# Designing a minibinder for a family IA HAD hydrolase

The target is a HAD hydrolase, family IA, from Erysipelotrichales.

Target sequence: MKSLQNYKAIFFDMDGVLVDSERIYLQALQEYLYLHNIEEKQENLLKYIGKSLEVISRGLLKEYSISETLEECMQKQIALYDTLFYKEGNIYAMPFVKEVLIKLKEHDKKIAVVSSSSLKGIQLTLSQIGLTHFFDEIISTEMVKRGKPFGDVYQFAAKKFHLNIADCLVIEDSPAGIHAAKEARMEVIAYKGASVIQETKEADEEIYSFEELLKQL

Starting binder sequence: NRRRIKRIFFLMREILKNLMKRAGRDSDKDVEDSFEEAMKLLREIEETGDRELLDRFEEAAQRFMDKVGDRFENSDSFSLILFLLKLIRNR

Structure prediction before any mutation:
């Protein structure tokens, strides 16, 4: 992998990279159970992280014998997550990521966020954590035919900047996002500093703190 | 119990506050008035325990969410409020 200084563009995933949204998902799961008179520890809910809302909802209803429909459970989890995510002071930028973004701008690098969240969701999240102004482009998988783990969204990002894939670096935290970067033939750094650590063996390098990138700049 | 009831009121307030925040700072007076009415009723219910105000709160919350429009897919948020009200009503 090249030195960080040799890339012309850096593409950041949002969830698990810029913001610790998995922590909020765990909070929403706990809250849902608490509303059904079940006190559960977050560590016992880690098995649901990375799964679809439907899989999670079926699992909760079965494991805890909750007499709601699947649709009712899914609706409540969506609403709880949104409520907790946008509660004032409950989310913040990952440690040192702002400092990395500042340094990248000082070196005239192009910066994009590339996320599976909706465009509006990305914009609201970046506003909430105070990072919107760093990004030259905000890219959602809604803008392409196939989301992660397909490479479409990262290829789209490179085209937006008129850059060769060899000039682009991806920062991701998830197997699907890392695979998307590799399918686009880009170099990818796995960020392993989020509250929930996922499998990252396909990545070209791993970091546990954005402070490690600051040392390269 | 008492802790769970406090949590339910907390959640209802947060749902309404987040929707008001997303409606924007240039929202019209009708949106702001309906929000304040719902919040006032919620506070009054929590302070007095007056269960007859629950129906008025539900109506006020519905009016507020209707005025915010479909931008937020308010059906999920309102469904959660109805569930939380059901938990209070079933005490």
């Amino acid at each position: 992998m090249k030195s960080l200084q040799n890339y012309k563009a850096i593409f950041f995933d949002m969830d698990g990279v810029l913001v610790d949204s998995e922590r909020i998902y765990l909070q929403a799961l706990q809250e849902y159970l608490y509303l059904h008179n079940i006190e559960e520890k977050q560590e016992n809910l880690l098995k649901y992280i990375g799964k679809s809302l439907e899989v999670i909802s079926r699992g909760l209803l079965k494991e805890y014998s909750i007499s709601e429909t699947l649709e009712e459970c899914m609706q409540k989890q969506i609403a709880l997550y949104d409520t907790l995510f946008y509660k004032e002071g409950n989310i913040y930028a990952m440690p040192f990521v702002k400092e990395v973004l500042i340094k990248l701008k000082e070196h005239d690098k192009k910066i994009a966020v590339v996320s599976s969240s909706s465009l509006k969701g990305i914009q609201l999240t970046l506003s909430q954590i105070g990072l919107t102004h760093f990004f030259d482009e905000i890219i959602s998988t809604e803008m392409v035919k196939r989301g992660k783990p397909f490479g479409d969204v990262y290829q789209f990002a490179a085209k937006k900047f008129h850059l060769n894939i060899a000039d682009c670096l991806v920062i991701e935290d998830s197997p699907a996002g890392i695979h998307a970067a590799k399918e686009a033939r880009m170099e990818v750094i796995a960020y392993k500093g989020a509250s929930v650590i996922q499998e990252t063996k396909e990545a070209d390098e791993e970091i546990y703190s954005f402070e490690e990138l600051l040392k390269q700049l | 119990n008492r802790r769970r009831i406090k949590r339910i009121f907390f959640l209802m307030r947060e749902i309404l506050k987040n929707l008001m925040k997303r409606a924007g700072r240039d929202s019209d007076k009708d949106v702001e008035d309906s929000f304040e009415e719902a919040m006032k009723l919620l506070r009054e219910i929590e302070e007095t325990g007056d269960r007859e105000l629950l129906d008025r709160f539900e109506e006020a919350a519905q009016r507020f969410m209707d005025k915010v429009g479909d931008r937020f897919e308010n059906s999920d948020s309102f469904s959660l409020i109805l569930f939380l009200l059901k938990l209070i009503r079933n005490r």

Every structure and binding outcome described here comes from computational prediction, not from measurement.

## Binder position 22 and helix 4

What does Arg22Ile do in helix 1 of the binder? It is predicted to be neutral, so the starting design remains the template, the best design so far against which each round is compared. Arg22 lies against the target's Tyr86, whereas isoleucine finds no lasting partner. Meanwhile, the binder's Lys21 moves its hydrogen bond from the target's Gln128 to the backbone of Tyr86. The arginine's packing seems dispensable here.

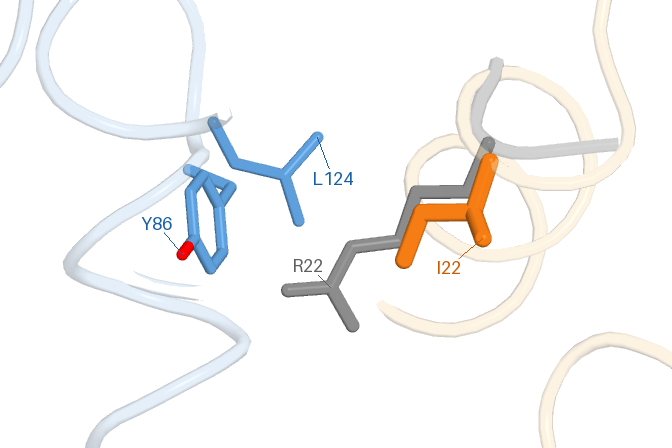
Arg22Ile beside the target's Tyr86 and Leu124, with the old side chain gray, the new one orange and target residues blue, as in all close-ups. Here and below, any dashes link polar atoms that lie close in one sampled model; some don't hold up in repeat predictions, and the text doesn't count them.

How does Phe83Ala fare in the binder's helix 4? The modelled interface deteriorates sharply, and the substitution is dropped. The phenylalanine ring rests on the target's Leu35, His36 and Lys76. With alanine, the binder can no longer be placed reliably, which suggests that the ring is an anchor a methyl group cannot replace.

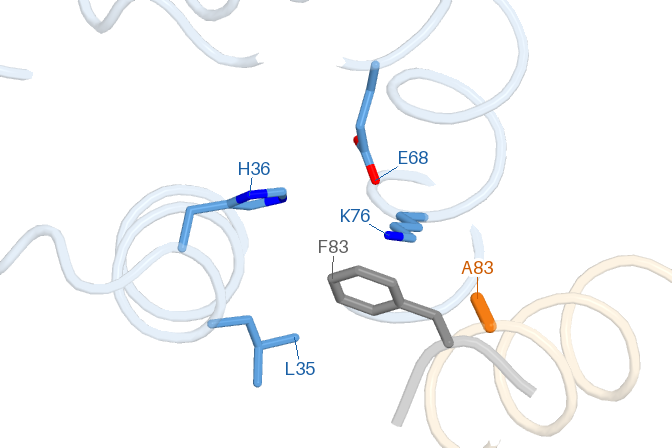
Phe83Ala with the target's Leu35, His36 and Lys76.

And Phe83Met at the same site? The predicted effect is negative, though less severe, and the template keeps phenylalanine. Again no trustworthy binding arrangement emerges. Methionine is hydrophobic and fairly long, but it is flexible and lacks a flat face, so this patch of the target may need the breadth and rigidity of a ring.

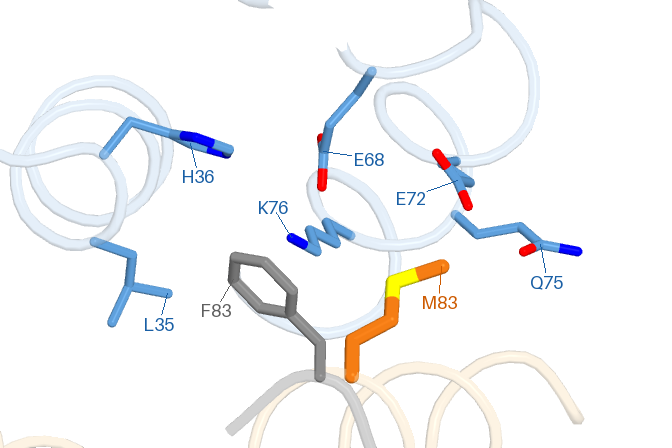
Phe83Met near the target's Leu35, His36, Gln75 and Lys76.

## The later turns of helix 1

What follows from Ile15Val in the binder? The modelled interface is essentially unchanged, and Ile15 stays. Both side chains sit against the target's Thr83. Valine is similarly branched and only a carbon smaller, apparently enough to serve the same contact.

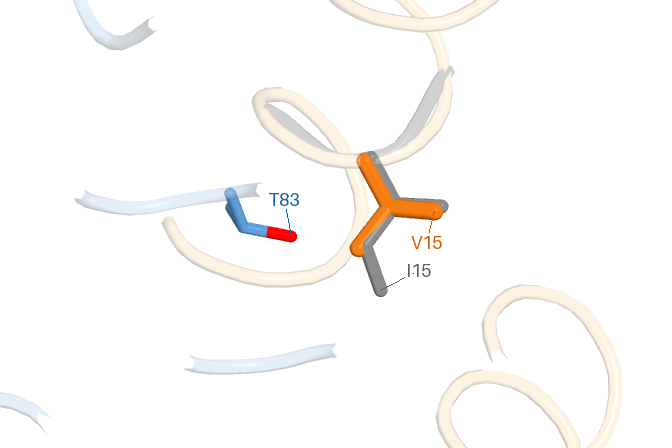
Ile15Val against the target's Thr83.

How does the binder respond to Arg22Gln? By the model, it is about as likely to bind as before, and the template stands. Like isoleucine, glutamine gives up the packing on the target's Tyr86 and forms nothing persistent in its place. Neither a polar nor a hydrophobic replacement shows much cost, so the starting design probably depends little on this arginine.

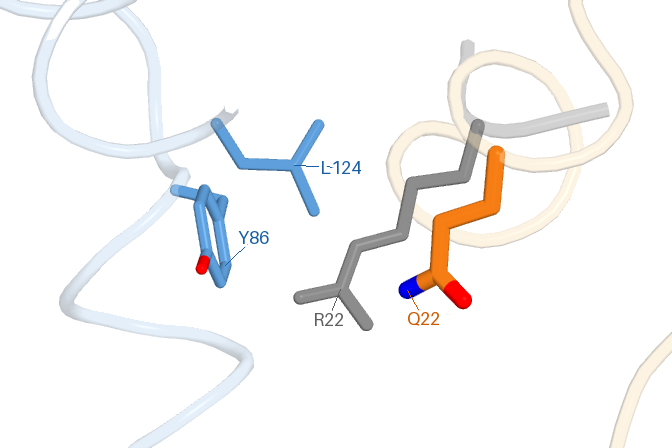
Arg22Gln near the target's Tyr86 and Leu124.

What about Lys21Leu, one residue earlier? The modelled interface improves, and this design becomes the template. Lysine hydrogen-bonds to the target's Gln128, while leucine instead settles against the target's Leu124. A hydrogen bond from a flexible lysine must compete with water, so covering a nonpolar surface is plausibly the better use of this position.

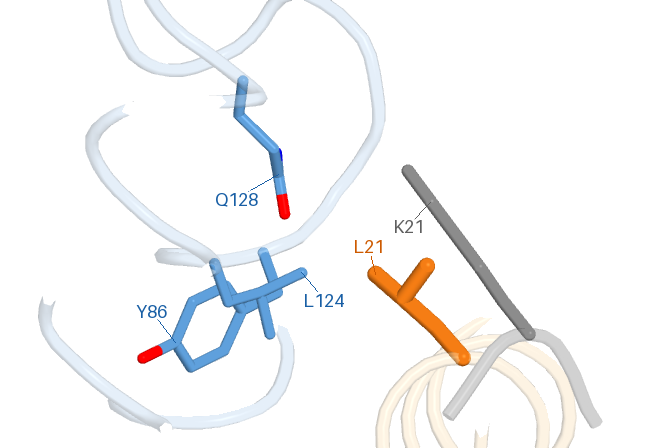
Lys21Leu among the target's Tyr86, Leu124 and Gln128.

## Binder positions 87 and 14

What happens with Leu87Gly in the binder's helix 4? It is predicted to be deleterious and is set aside. In the current template, Leu87 leans on the target's Leu35, and glycine has no side chain to maintain that contact. Glycine also tends to loosen helices, so lost packing and lost rigidity could both contribute.

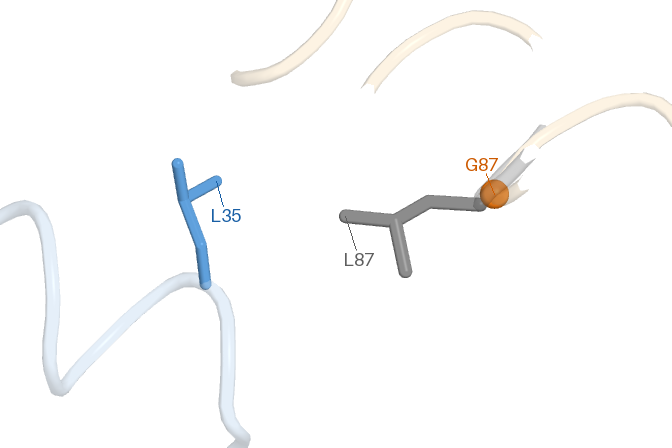
Leu87Gly next to the target's Leu35.

Where does Glu14Pro, in the middle of the binder's helix 1, lead? The binder is far less likely to bind, by the model, and Glu14 is retained. Glutamate lies along the target's Lys87, but the proline variant has no dependable position on the target. Proline lacks the backbone NH needed for helical hydrogen bonding and probably distorts a helix that supplies much of the interface.

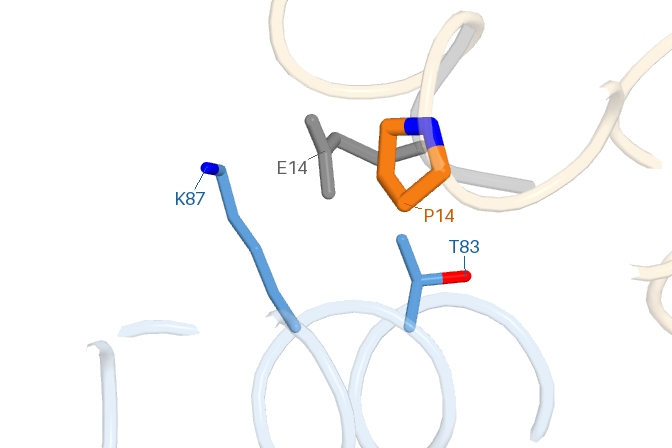
Glu14Pro near the target's Thr83 and Lys87.

How does Glu14Asn compare with the template? Its predicted effect is negative, so it is not carried forward. Asparagine still touches the target's Lys87 and adds hydrogen bonds to the side chain and backbone of the target's Thr83. The backbone of the binder's Ile15 also bonds to that threonine. These gains do not explain the result, although asparagine's shorter reach or weaker preference for helices might.

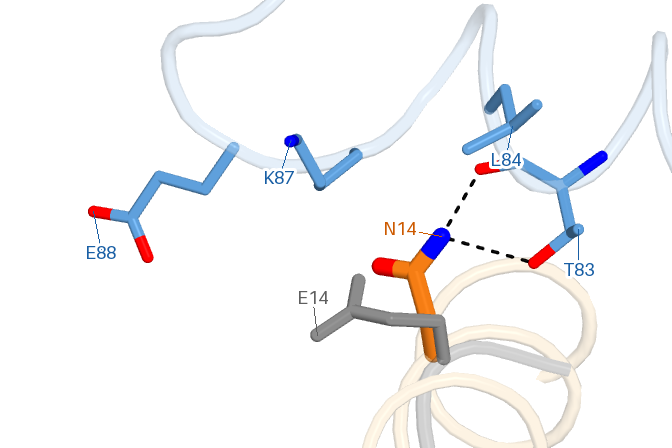
Glu14Asn with the target's Thr83 and Lys87.

## Helix 1 around the target's Leu35

What does Arg4Met bring to the start of helix 1? The substitution is predicted to be beneficial and joins Leu21 in the template. The binder's arginine touches the target's Asn37 and hydrogen-bonds to both that residue and the backbone of Leu35. Methionine instead lies across the target's Tyr34 and Leu35, a largely nonpolar surface that seems to suit its long, pliable side chain. Elsewhere, the binder's Asp76 gains a hydrogen bond to the target's Gln75.

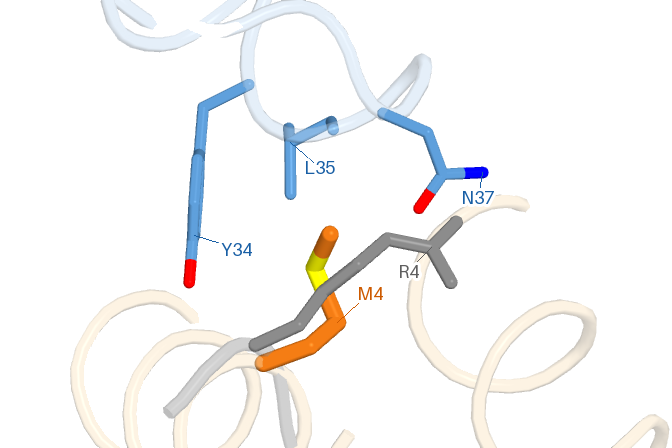
Arg4Met beside the target's Tyr34, Leu35 and Asn37.

What comes of Ile8Val, a turn further along the binder? The predicted effect is negligible, and the template keeps isoleucine. Either residue only grazes the target's Leu35, so there is probably little contact to lose by trimming the side chain.

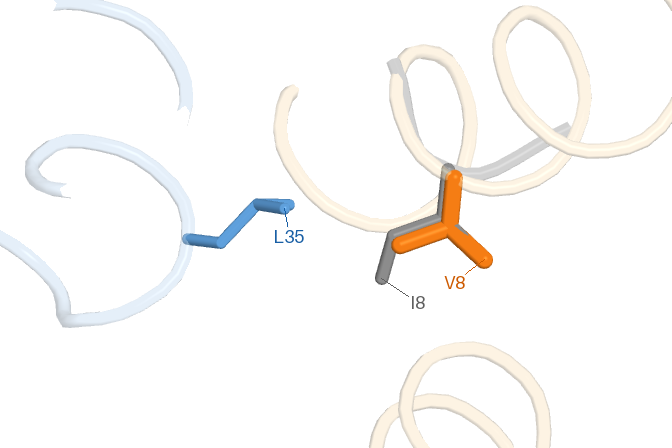
Ile8Val near the target's Leu35.

How does the complex respond to Leu11Lys in the binder? The modelled interface deteriorates, and leucine stays. Leu11 nestles among the target's Glu31, Leu35 and Leu80. With lysine, the binder sits differently, and the new side chain meets the target's Ala79 and Asp82, forming a salt bridge with the latter. The shift suggests that the original site accommodates a charged group poorly, even with Glu31 nearby.

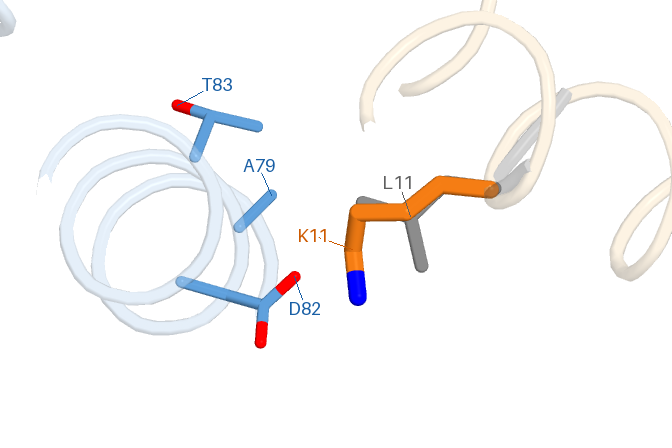
Leu11Lys with the target's Ala79, Asp82 and Thr83, the old binder laid onto the new pose.

And Leu11Pro? This is predicted to be strongly deleterious and is discarded. Leucine's fit against the target's Glu31, Leu35 and Leu80 gives way to a complex that cannot be modelled with confidence. Proline likely does double damage, removing a central hydrophobic side chain and disrupting the helix that carries it.

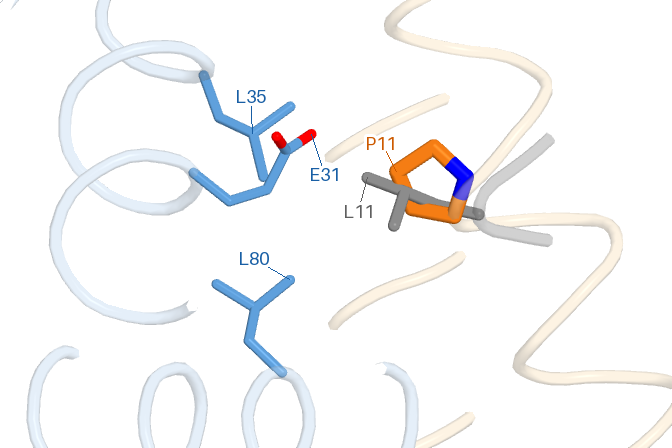
Leu11Pro near the target's Glu31, Leu35 and Leu80.

What is the effect of Met4Thr on the binder? It becomes less likely to bind, by the model, so Met4 is kept. Where methionine covers the target's Tyr34 and Leu35, threonine just brushes Tyr34. Taken with the arginine comparison, this suggests that position 4 benefits from both reach and nonpolar character.

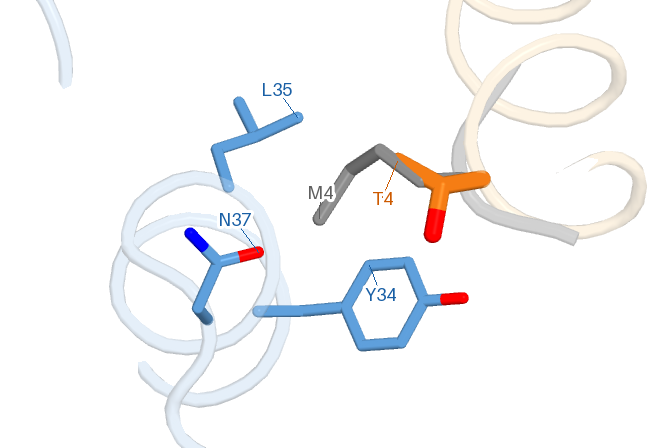
Met4Thr with the target's Tyr34, Leu35 and Asn37.

## Facing the target's Asp82 to Lys87

What does Arg22Lys do in the current binder? The predicted effect is positive, and lysine enters the template alongside Met4 and Leu21. By this round, Arg22 forms a salt bridge with the target's Asp82. Lysine preserves the bridge and also lies against the target's Tyr86, while the binder's Asn18 gains a hydrogen bond to Asp82. The slimmer charged tip may let these interactions coexist.

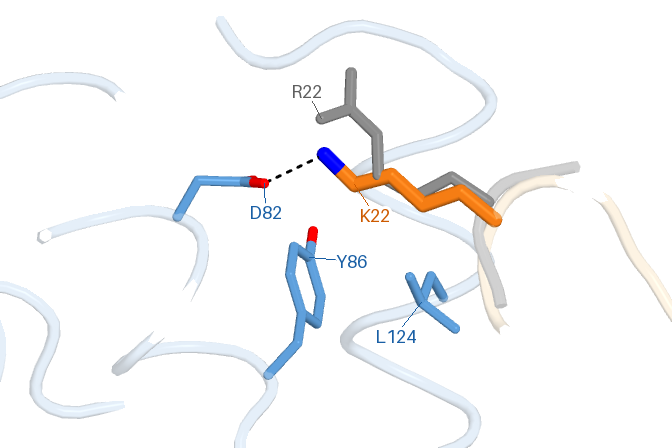
Arg22Lys with the target's Asp82, Tyr86 and Leu124.

How does Lys22Tyr fare at this binder position? The modelled interface deteriorates, leaving Lys22 in place. Tyrosine touches the target's Tyr86, Lys120 and Leu124, and the binder's Leu21 now reaches Tyr86 too. However, the salt bridge and Asn18's hydrogen bond to Asp82 disappear, and the binder's Asp76 loses its hydrogen bond to the target's Gln75 and its packing on Ile78. The added packing apparently does not repay these losses.

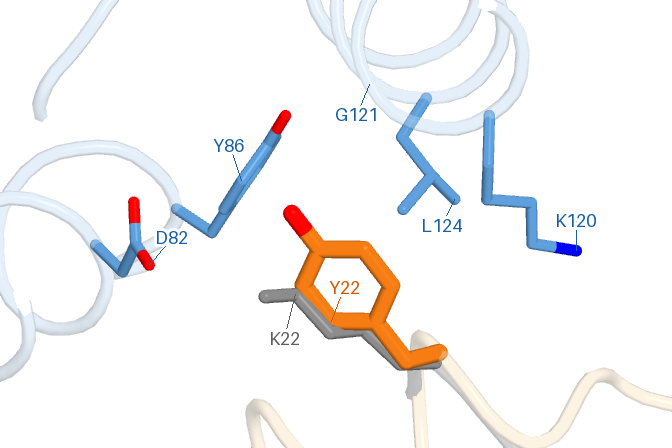
Lys22Tyr among the target's Asp82, Tyr86, Lys120 and Leu124.

What results from Glu14Asp in the binder? It is predicted to be deleterious and is not adopted. Aspartate keeps glutamate's contact with the target's Lys87 and even forms a salt bridge with it. Yet the binder's Phe10 comes away from Lys87, and its Asp76 from the target's Ile78. As with asparagine, a shorter residue less suited to helices gains a polar interaction without helping, so glutamate's length or helical preference may matter more.

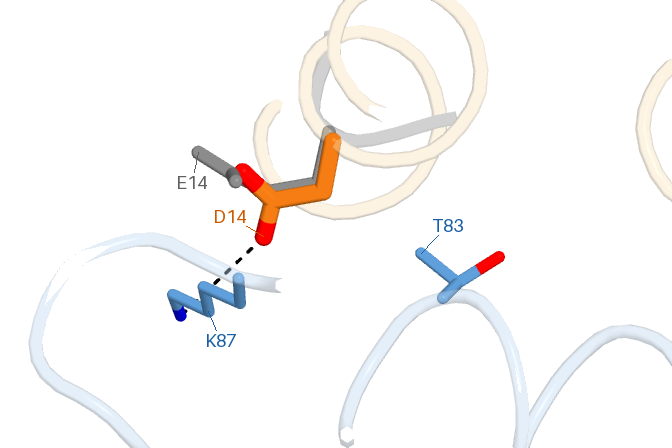
Glu14Asp beside the target's Thr83 and Lys87.

## Helix 4 at the target's His36

What does Phe83Trp change in the binder? The predicted effect is roughly neutral, and the template retains phenylalanine. Tryptophan rests on the same target residues, Leu35, His36 and Lys76. The binder's Met4 picks up contact with the target's Asn37, while its Asp76 loses touch with Ile78. Set beside alanine and methionine, this suggests that the site favors an aromatic ring but gains nothing from a larger one.

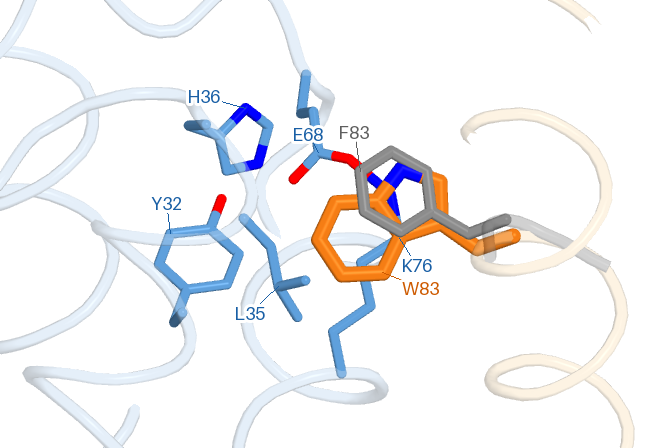
Phe83Trp against the target's Leu35, His36 and Lys76.

## The whole interface

The best design overall carries Arg4Met/Lys21Leu/Arg22Lys. By the model, it is far more likely to bind than the starting design, and its interface is predicted with confidence.

Final binder sequence: NRRMIKRIFFLMREILKNLMLKAGRDSDKDVEDSFEEAMKLLREIEETGDRELLDRFEEAAQRFMDKVGDRFENSDSFSLILFLLKLIRNR

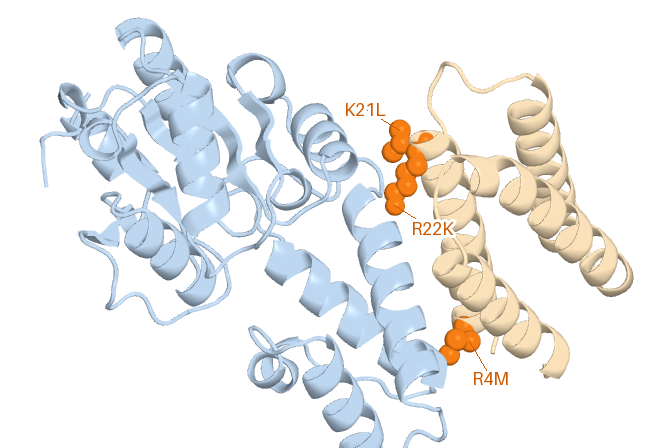
The final complex, with the target pale blue, the binder pale orange and the side chains that differ from the start as orange spheres.

The predictions favor a hydrophobic cluster around the target's Leu35, supplied by binder helices 1 and 4. They prefer a long nonpolar residue such as methionine at binder position 4, leucine at 11 and 87, and an aromatic ring at 83. The binder's Leu80 and Leu84 also pack in this region, though neither was varied. Positions 8 and 15 tolerate valine as well as isoleucine.

Further along helix 1, the predictions favor glutamate at 14 beside the target's Lys87, leucine at 21 against Leu124, and lysine at 22, which pairs with Asp82 while resting on Tyr86. Untested polar contacts complete the modelled interface: binder Arg3 with target Glu39, Arg7 with Glu31, Asn18 with Asp82, Asp76 with Gln75, and Arg91 with Asn37.

The changes they disfavor are proline within helix 1, lysine at 11, shorter side chains at 4, 14 or 87, loss of the ring at 83, and tyrosine in place of lysine at 22. On this target, an added hydrogen bond or salt bridge is not enough for a predicted gain, and the favored designs keep the surrounding packing intact.